# Reading an antibody interface on Hexamita inflata NEK

The binder covers a stretch of helices and loops on NEK from Hexamita inflata. At one end, acidic helix residues lie beside aromatic side chains and a polar loop. At the other, leucines, a tyrosine and a histidine sit among charged groups. All structures and binding effects here come from computation, not from laboratory measurement.

Target sequence: MSIAIFTNFGYTTQDGELTPLMIAARNNNGQLVEQFICQAGIKDKLGKTALMYAVHAQSYSSIDILKLQENKIFDNYNQTALDHAIEYGFNEVIEHLKA

Starting antibody Fv: VH: QVQLQQSGGGLVQPGGSMKIFCAASGFDFSQKKMDWVRQSPEKGLEWVAEIRPKSKNYETYYAESVKGRFTITRDDSKSRMSLQMNSLRAEDTGIYYCSGREGYIYYWGQGTTVTVSS VL: DIQLTQTPLSLPVSLGDQASISCRSSQSFSEGFAGDSLHWYLQKPGQSPKLLIYKASERASGVPDRFSGSGSGTDFTLKISSVEAEDLGVYFCSQDDERMTFGGGTKLEIK

H: marks the binder's heavy chain and L: its light chain, while residues without a prefix belong to the target. Numbering is sequential along each chain.

At the start, the heavy chain meets Y77, N78, Q79, D83, E87, Y88 and F90. The light chain covers the region around L18, L46, K48, Y53 and H56, and also reaches Y77.

## 1. H:K56Q/L:F29L/L:D97Y

Relative to the starting design, would H:K56Q/L:F29L/L:D97Y be expected to raise or lower binding? Lower it sharply, most likely.

H:K56 in CDR-H2 forms a salt bridge with D83, L:D97 in CDR-L3 forms one with K48, and L:F29 in CDR-L1 grazes L46. The variant has no reliable pose. Losing those charge pairs could matter, but the mutations cannot be judged separately.

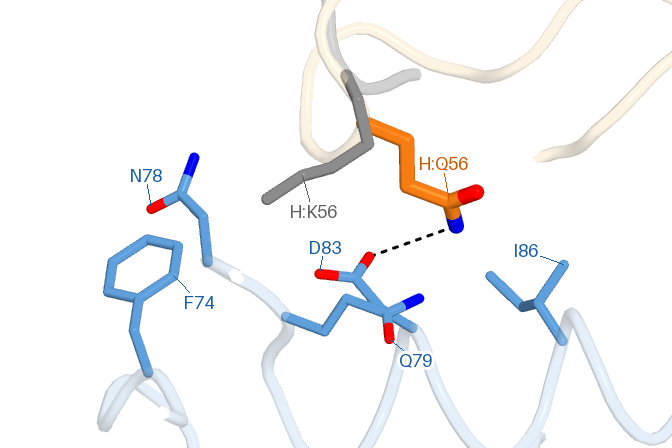
H:K56Q near N78, Q79 and D83, with the old side chain gray, the new one orange and target residues blue. Each close-up shows one of several predicted models, with close polar atoms joined by dashes; the text goes by what most predictions agree on, which may be fewer bonds.

## 2. H:G103D/L:F33R/L:E98G

Weaker or stronger in prediction: the binder with H:G103D/L:F33R/L:E98G? Weaker.

H:G103 in CDR-H3 brushes Y88, L:F33 in CDR-L1 rests against K48, M52, Y53 and H56, and L:E98 in CDR-L3 leans on L46. No dependable pose emerges. Arginine may be a poor substitute for a ring beside positive K48, though that is only one possible cause.

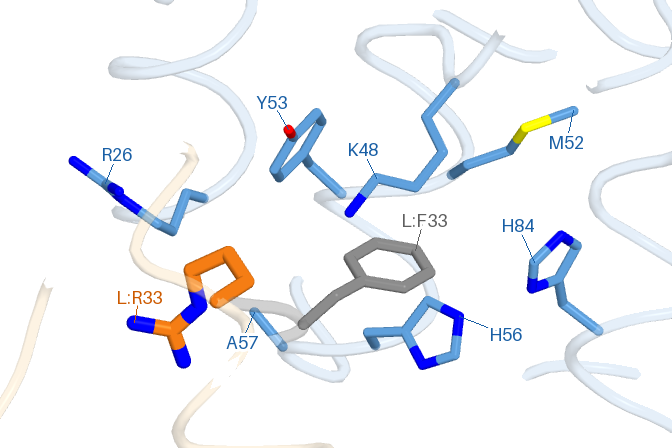
L:F33R with K48, M52, Y53 and H56.

## 3. L:E98G

Is the L:E98G variant predicted to bind more strongly or more weakly than the best design so far? More strongly, and it is carried forward.

Glycine gives up the packing on L46 and only skims Y77. H:E50 also loses its hydrogen bond to Y77, and L:F33 leaves Y53, so the contacts do not explain the gain. Perhaps the loop benefits from flexibility or from shedding a charge beside a leucine. The previous variant's loss now points toward its other mutations.

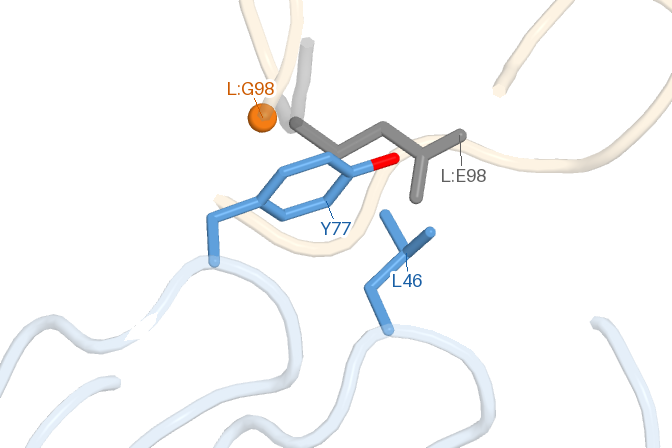
L:E98G beside L46 and Y77.

## 4. H:R101K/H:Y104M/L:D97V

Suppose we swap in H:R101K/H:Y104M/L:D97V. Would that be an upgrade for predicted binding? No, a large downgrade.

In CDR-H3, H:R101 forms a salt bridge with E87 and both packs against and hydrogen-bonds to Y88. Lysine keeps only the packing on E87. Methionine at H:104 keeps the tyrosine's contact with Y88 but loses F90, and valine at L:97 cannot pair with the charge of K48. The broad, flat groups of arginine and tyrosine may suit this aromatic patch better than slender chains.

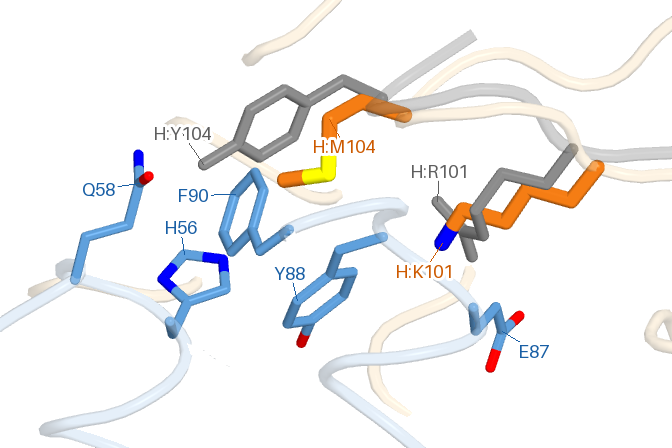
H:Y104M and H:R101K facing E87, Y88 and F90.

## 5. H:K56Q/H:Y106F/L:D97E

Would H:K56Q/H:Y106F/L:D97E be expected to raise or lower binding? Raise it, most likely, so all three mutations stay.

H:Q56 still packs on D83, without the salt bridge. H:Y106F removes a CDR-H3 hydroxyl that bonded to E87. L:E97 stays on L46 and trades its salt bridge with K48 for a backbone hydrogen bond, while coming close to the like-charged D44.

Meanwhile H:Y104 leaves Y88 and bonds to the backbone of H56. That rearrangement may help, but no single mutation can take the credit.

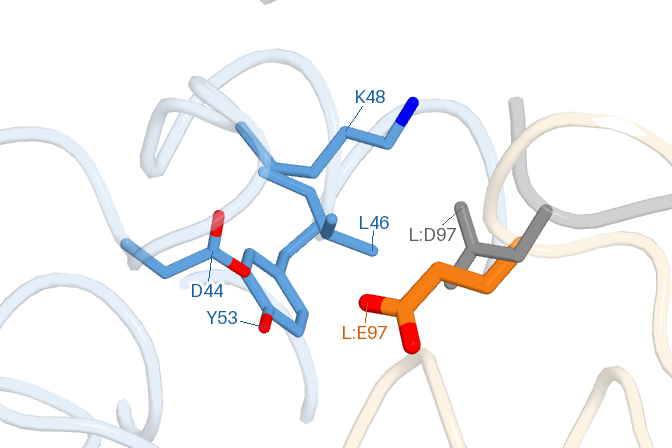
L:D97E among D44, L46, K48 and Y53.

## 6. H:Q56R

Does H:Q56R make the modelled binder weaker or stronger? Weaker.

Locally, arginine looks attractive. Where glutamine simply packs on D83, it adds a salt bridge, touches F74 and bonds to the backbone of N78. Elsewhere, however, H:R52 loses its packing on Q79, and H:G103 and H:Y104 lose hydrogen bonds to the backbones of Y88 and H56. The bulkier side chain may gain its contacts at the expense of the wider fit.

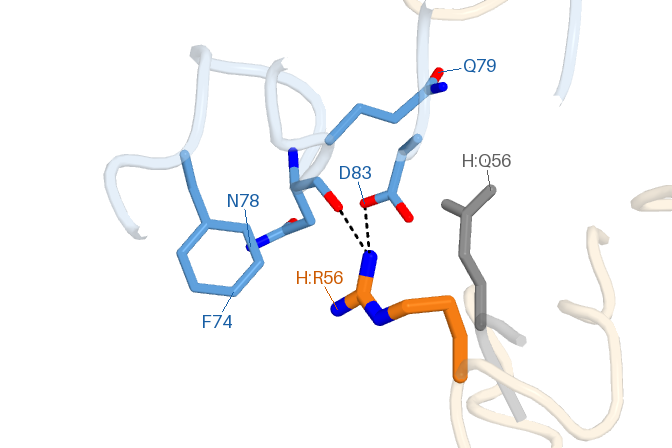
H:Q56R with F74, N78, Q79 and D83.

## 7. H:R52S

Is H:R52S predicted to be a stronger or weaker binder than the best design so far? Far weaker.

H:R52 in CDR-H2 hydrogen-bonds to the backbones of Y77 and N78 and lies against Q79. With serine, the complex cannot be placed confidently. Arginine's reach and hydrogen-bond donors suit exposed backbone carbonyls, and this lone mutation suggests that they anchor the binder.

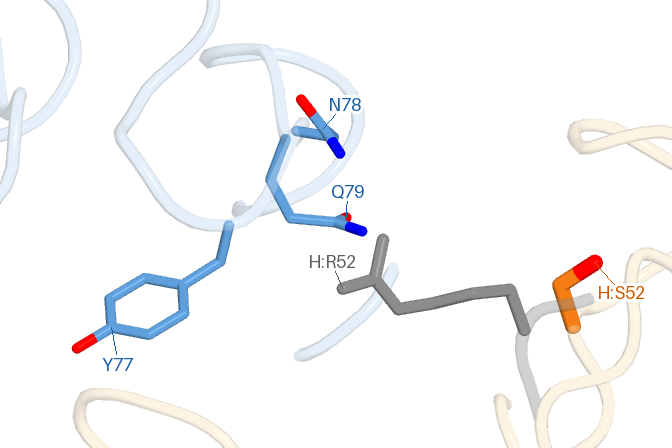
H:R52S beside Y77, N78 and Q79.

## 8. H:R101Q/H:G103M/L:D36Q

Would swapping in H:R101Q/H:G103M/L:D36Q upgrade predicted binding? No, it is a severe downgrade.

Beforehand, H:R101 pairs with E87, H:G103 bonds backbone to backbone with Y88, and L:D36 in CDR-L1 touches H56. Afterward, the pose is uncertain. Glutamine lacks the charge to complement E87, and methionine may crowd the close approach that glycine allows.

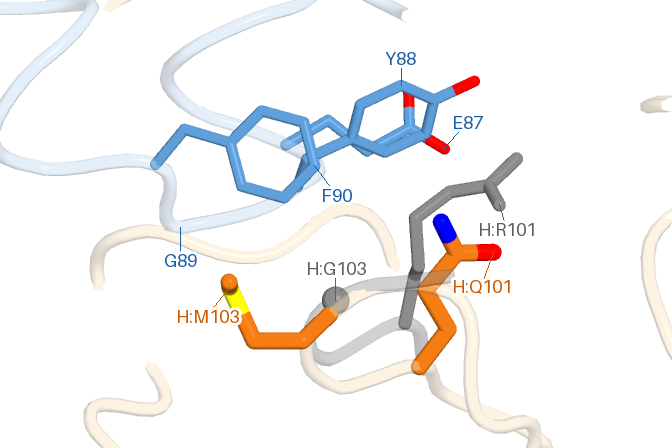
H:R101Q and H:G103M near E87, Y88 and F90, with the variant laid onto the earlier design's pose.

## 9. H:R52L/L:E31D/L:D36K

Should we expect H:R52L/L:E31D/L:D36K to raise or lower binding? Lower it greatly, most likely.

No trustworthy pose is found. Leucine's side chain cannot make the hydrogen bonds of H:R52 to the Y77 loop, which could be explanation enough. Shortening L:E31, which grazes R26 from CDR-L1, and reversing the charge of L:D36 beside H56 may also contribute.

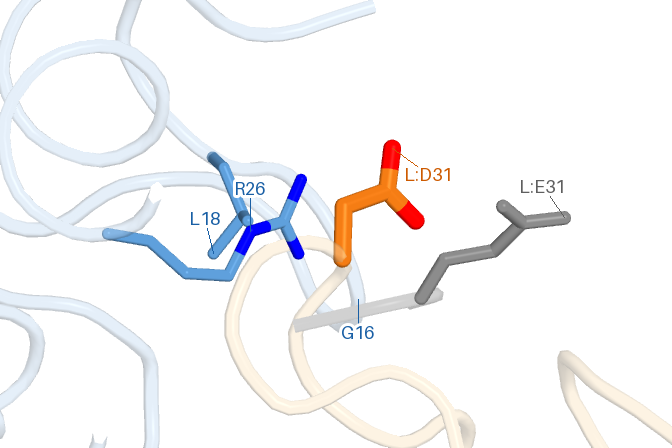
L:E31D near G16, L18 and R26, with the variant laid onto the earlier design's pose.

## 10. L:S30L

Weaker or stronger in prediction: the binder with L:S30L? Neither, and the mutation is not kept.

By this stage L:S30 in CDR-L1 has no stable contact with the target. Leucine reaches G16, E17 and L18, but nonpolar packing against this partly polar loop apparently adds little.

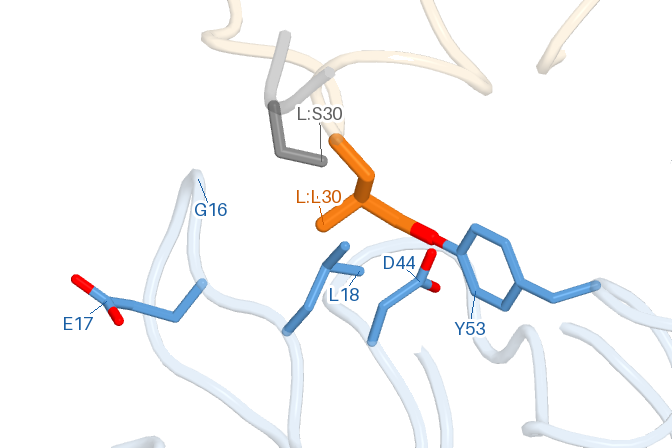
L:S30L alongside G16, E17 and L18.

## 11. L:S37T/L:E97Y/L:G98E

Is L:S37T/L:E97Y/L:G98E modelled as stronger or weaker than the best design so far? Much weaker.

L:S37 in CDR-L1 has no lasting contact, L:E97 sits against L46 and K48, and L:G98 skims L46 and Y77. The variant's pose is unreliable. It undoes the favorable glycine mutation and again puts tyrosine at L:97, where a large ring may fit poorly.

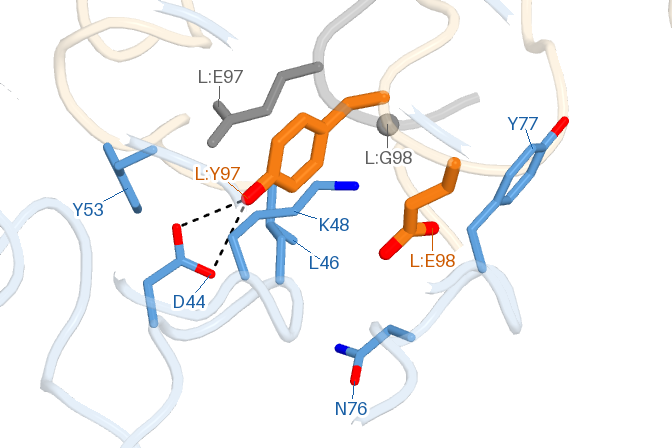
L:E97Y and L:G98E near D44, L46, K48 and Y77.

## 12. H:S55D

Suppose we introduce H:S55D. Is that an upgrade for predicted binding? No, a steep downgrade.

H:S55 in CDR-H2 just brushes I86. Aspartate instead grazes K98, and distant L:S28 loses its backbone hydrogen bond to D15. These small changes do not account for so large a loss. One possibility is that added negative charge is unwelcome near the helix carrying D83 and E87.

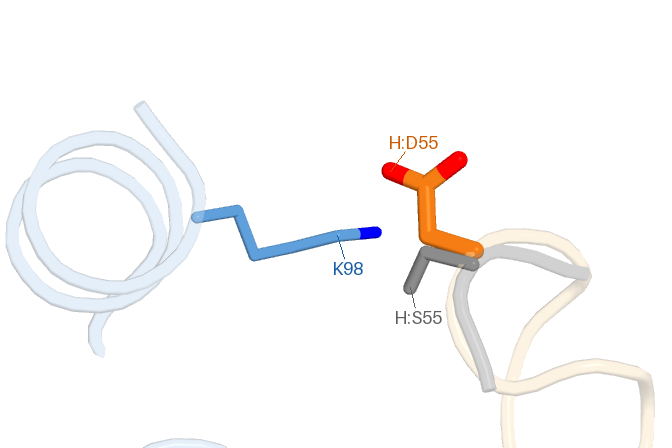
H:S55D near K98, with the old binder laid onto the new pose.

## 13. H:R52Y/H:R101H/L:G98A

Would H:R52Y/H:R101H/L:G98A be expected to raise or lower binding? Lower it by a wide margin, most likely.

This replaces the arginines that hold the Y77 loop and E87, and adds a methyl group near L46 and Y77. No convincing pose results. Tyrosine and a mostly neutral histidine probably cannot reproduce arginine's charge and hydrogen-bond geometry. The effect of alanine cannot be separated out.

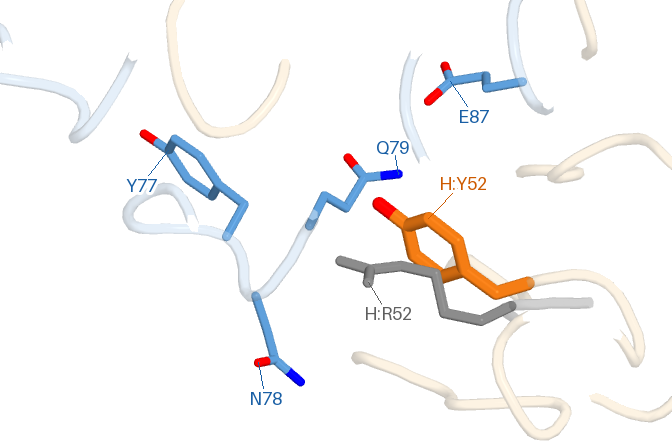
H:R52Y near Y77, N78 and Q79, with the variant laid onto the earlier design's pose.

## 14. H:K33I

Is the binder with H:K33I predicted to be weaker or stronger? Far weaker.

H:K33 in CDR-H1 packs against E87 and forms a salt bridge with it. Isoleucine is shorter, branched and uncharged, and the variant finds no secure pose. As the only mutation, it suggests that E87 needs this positive partner even with H:R101 present.

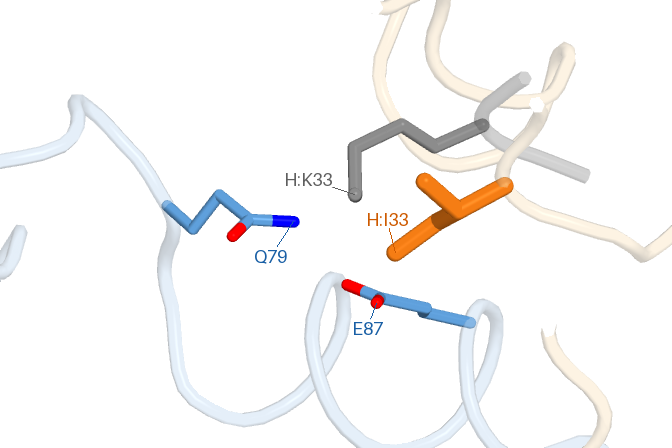
H:K33I near Q79 and E87, with the variant laid onto the earlier design's pose.

## 15. H:S55T/L:E31Y/L:G98K

Is H:S55T/L:E31Y/L:G98K a stronger or weaker binder, by prediction, than the best design so far? Much weaker.

The original residues make only glancing contacts: H:S55 with I86, L:E31 with R26, and L:G98 with L46 and Y77. Yet the pose becomes uncertain. Every replacement is larger, so crowding is plausible, but the contacts single out no cause.

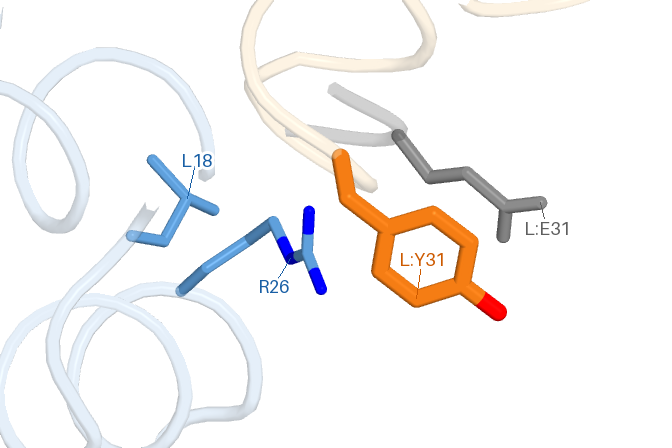
L:E31Y near L18 and R26, with the variant laid onto the earlier design's pose.

## 16. H:R52L/H:E59G/L:F33V

Would H:R52L/H:E59G/L:F33V be an upgrade for modelled binding? No, a major downgrade.

H:R52 and H:E59, both in CDR-H2, hydrogen-bond to the loop around N78, and neither replacement has a side chain that can do so. Valine also removes the L:F33 ring that rests on H56. The pose is unresolved, as in every variant lacking H:R52, so the other mutations remain hard to judge.

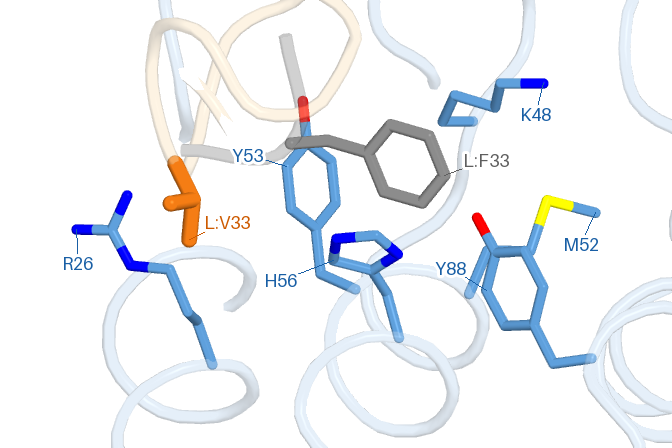
L:F33V near R26, Y53 and H56, with the variant laid onto the earlier design's pose.

## 17. H:E102G/L:S37F/L:M100Q

Relative to the best design so far, would H:E102G/L:S37F/L:M100Q be expected to raise or lower binding? Raise it, most likely, and all three mutations are kept.

Phenylalanine at L:37 packs against Y53 and H56, where serine made no firm contact. H:102 in CDR-H3 only grazes Y88 before and after, and L:100 in CDR-L3 has no regular contact either way. L:F29 gains packing on K45 and L46, and L:F33 on I23. L:E97 moves away from L46 and the like-charged D44.

The new aromatic packing is an appealing explanation, but removing an acid near E87 could also help, and neither is tested alone.

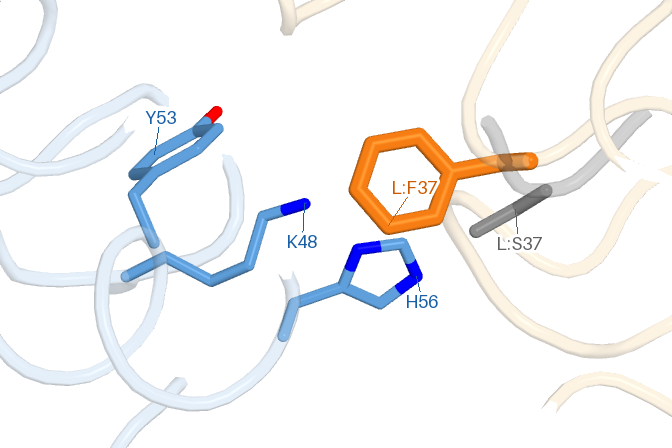
L:S37F with K48, Y53 and H56.

## What this target wants

The last variant is the best overall, with a confidently modelled interface and far better predicted binding than the start. It carries H:K56Q/H:E102G/H:Y106F/L:S37F/L:D97E/L:E98G/L:M100Q.

Final sequence: VH: QVQLQQSGGGLVQPGGSMKIFCAASGFDFSQKKMDWVRQSPEKGLEWVAEIRPKSQNYETYYAESVKGRFTITRDDSKSRMSLQMNSLRAEDTGIYYCSGRGGYIFYWGQGTTVTVSS VL: DIQLTQTPLSLPVSLGDQASISCRSSQSFSEGFAGDFLHWYLQKPGQSPKLLIYKASERASGVPDRFSGSGSGTDFTLKISSVEAEDLGVYFCSQDEGRQTFGGGTKLEIK

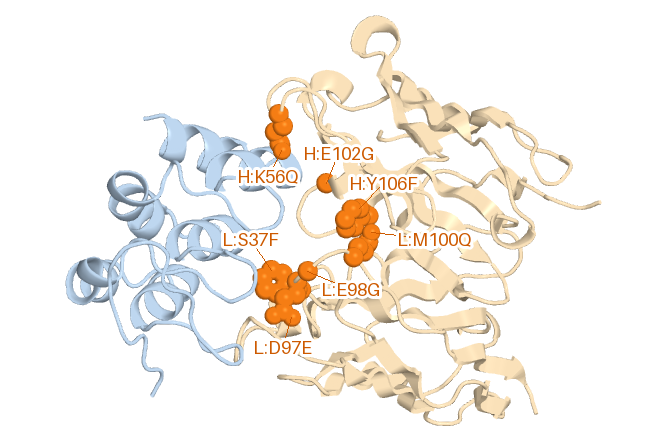
The final complex, with the target pale blue, the binder pale orange and side chains that differ from the start as orange spheres.

The predictions favor arginine at H:52 for the backbone of the Y77 loop and lysine at H:33 for E87, both supported by single mutations. They also favor keeping H:R101 against E87 and Y88, glycine at H:103 beside the Y88 backbone, and H:Y104 against H56, Q58 and F90, although these positions change only in combinations.

On the light chain, the favored design uses phenylalanines: L:F29 on K45 and L46, L:F33 on L18, I23 and R26, and L:F37 on Y53 and H56. L:D36 supplies an acid for R26, and glycine is preferred to glutamate at L:98.

The predictions argue against aspartate at H:55, against arginine in place of glutamine at H:56 and, less certainly, against tyrosine at L:97. Above all, they disfavor removing the basic anchors at H:33 and H:52, or adding a local contact that disturbs the rest of the interface.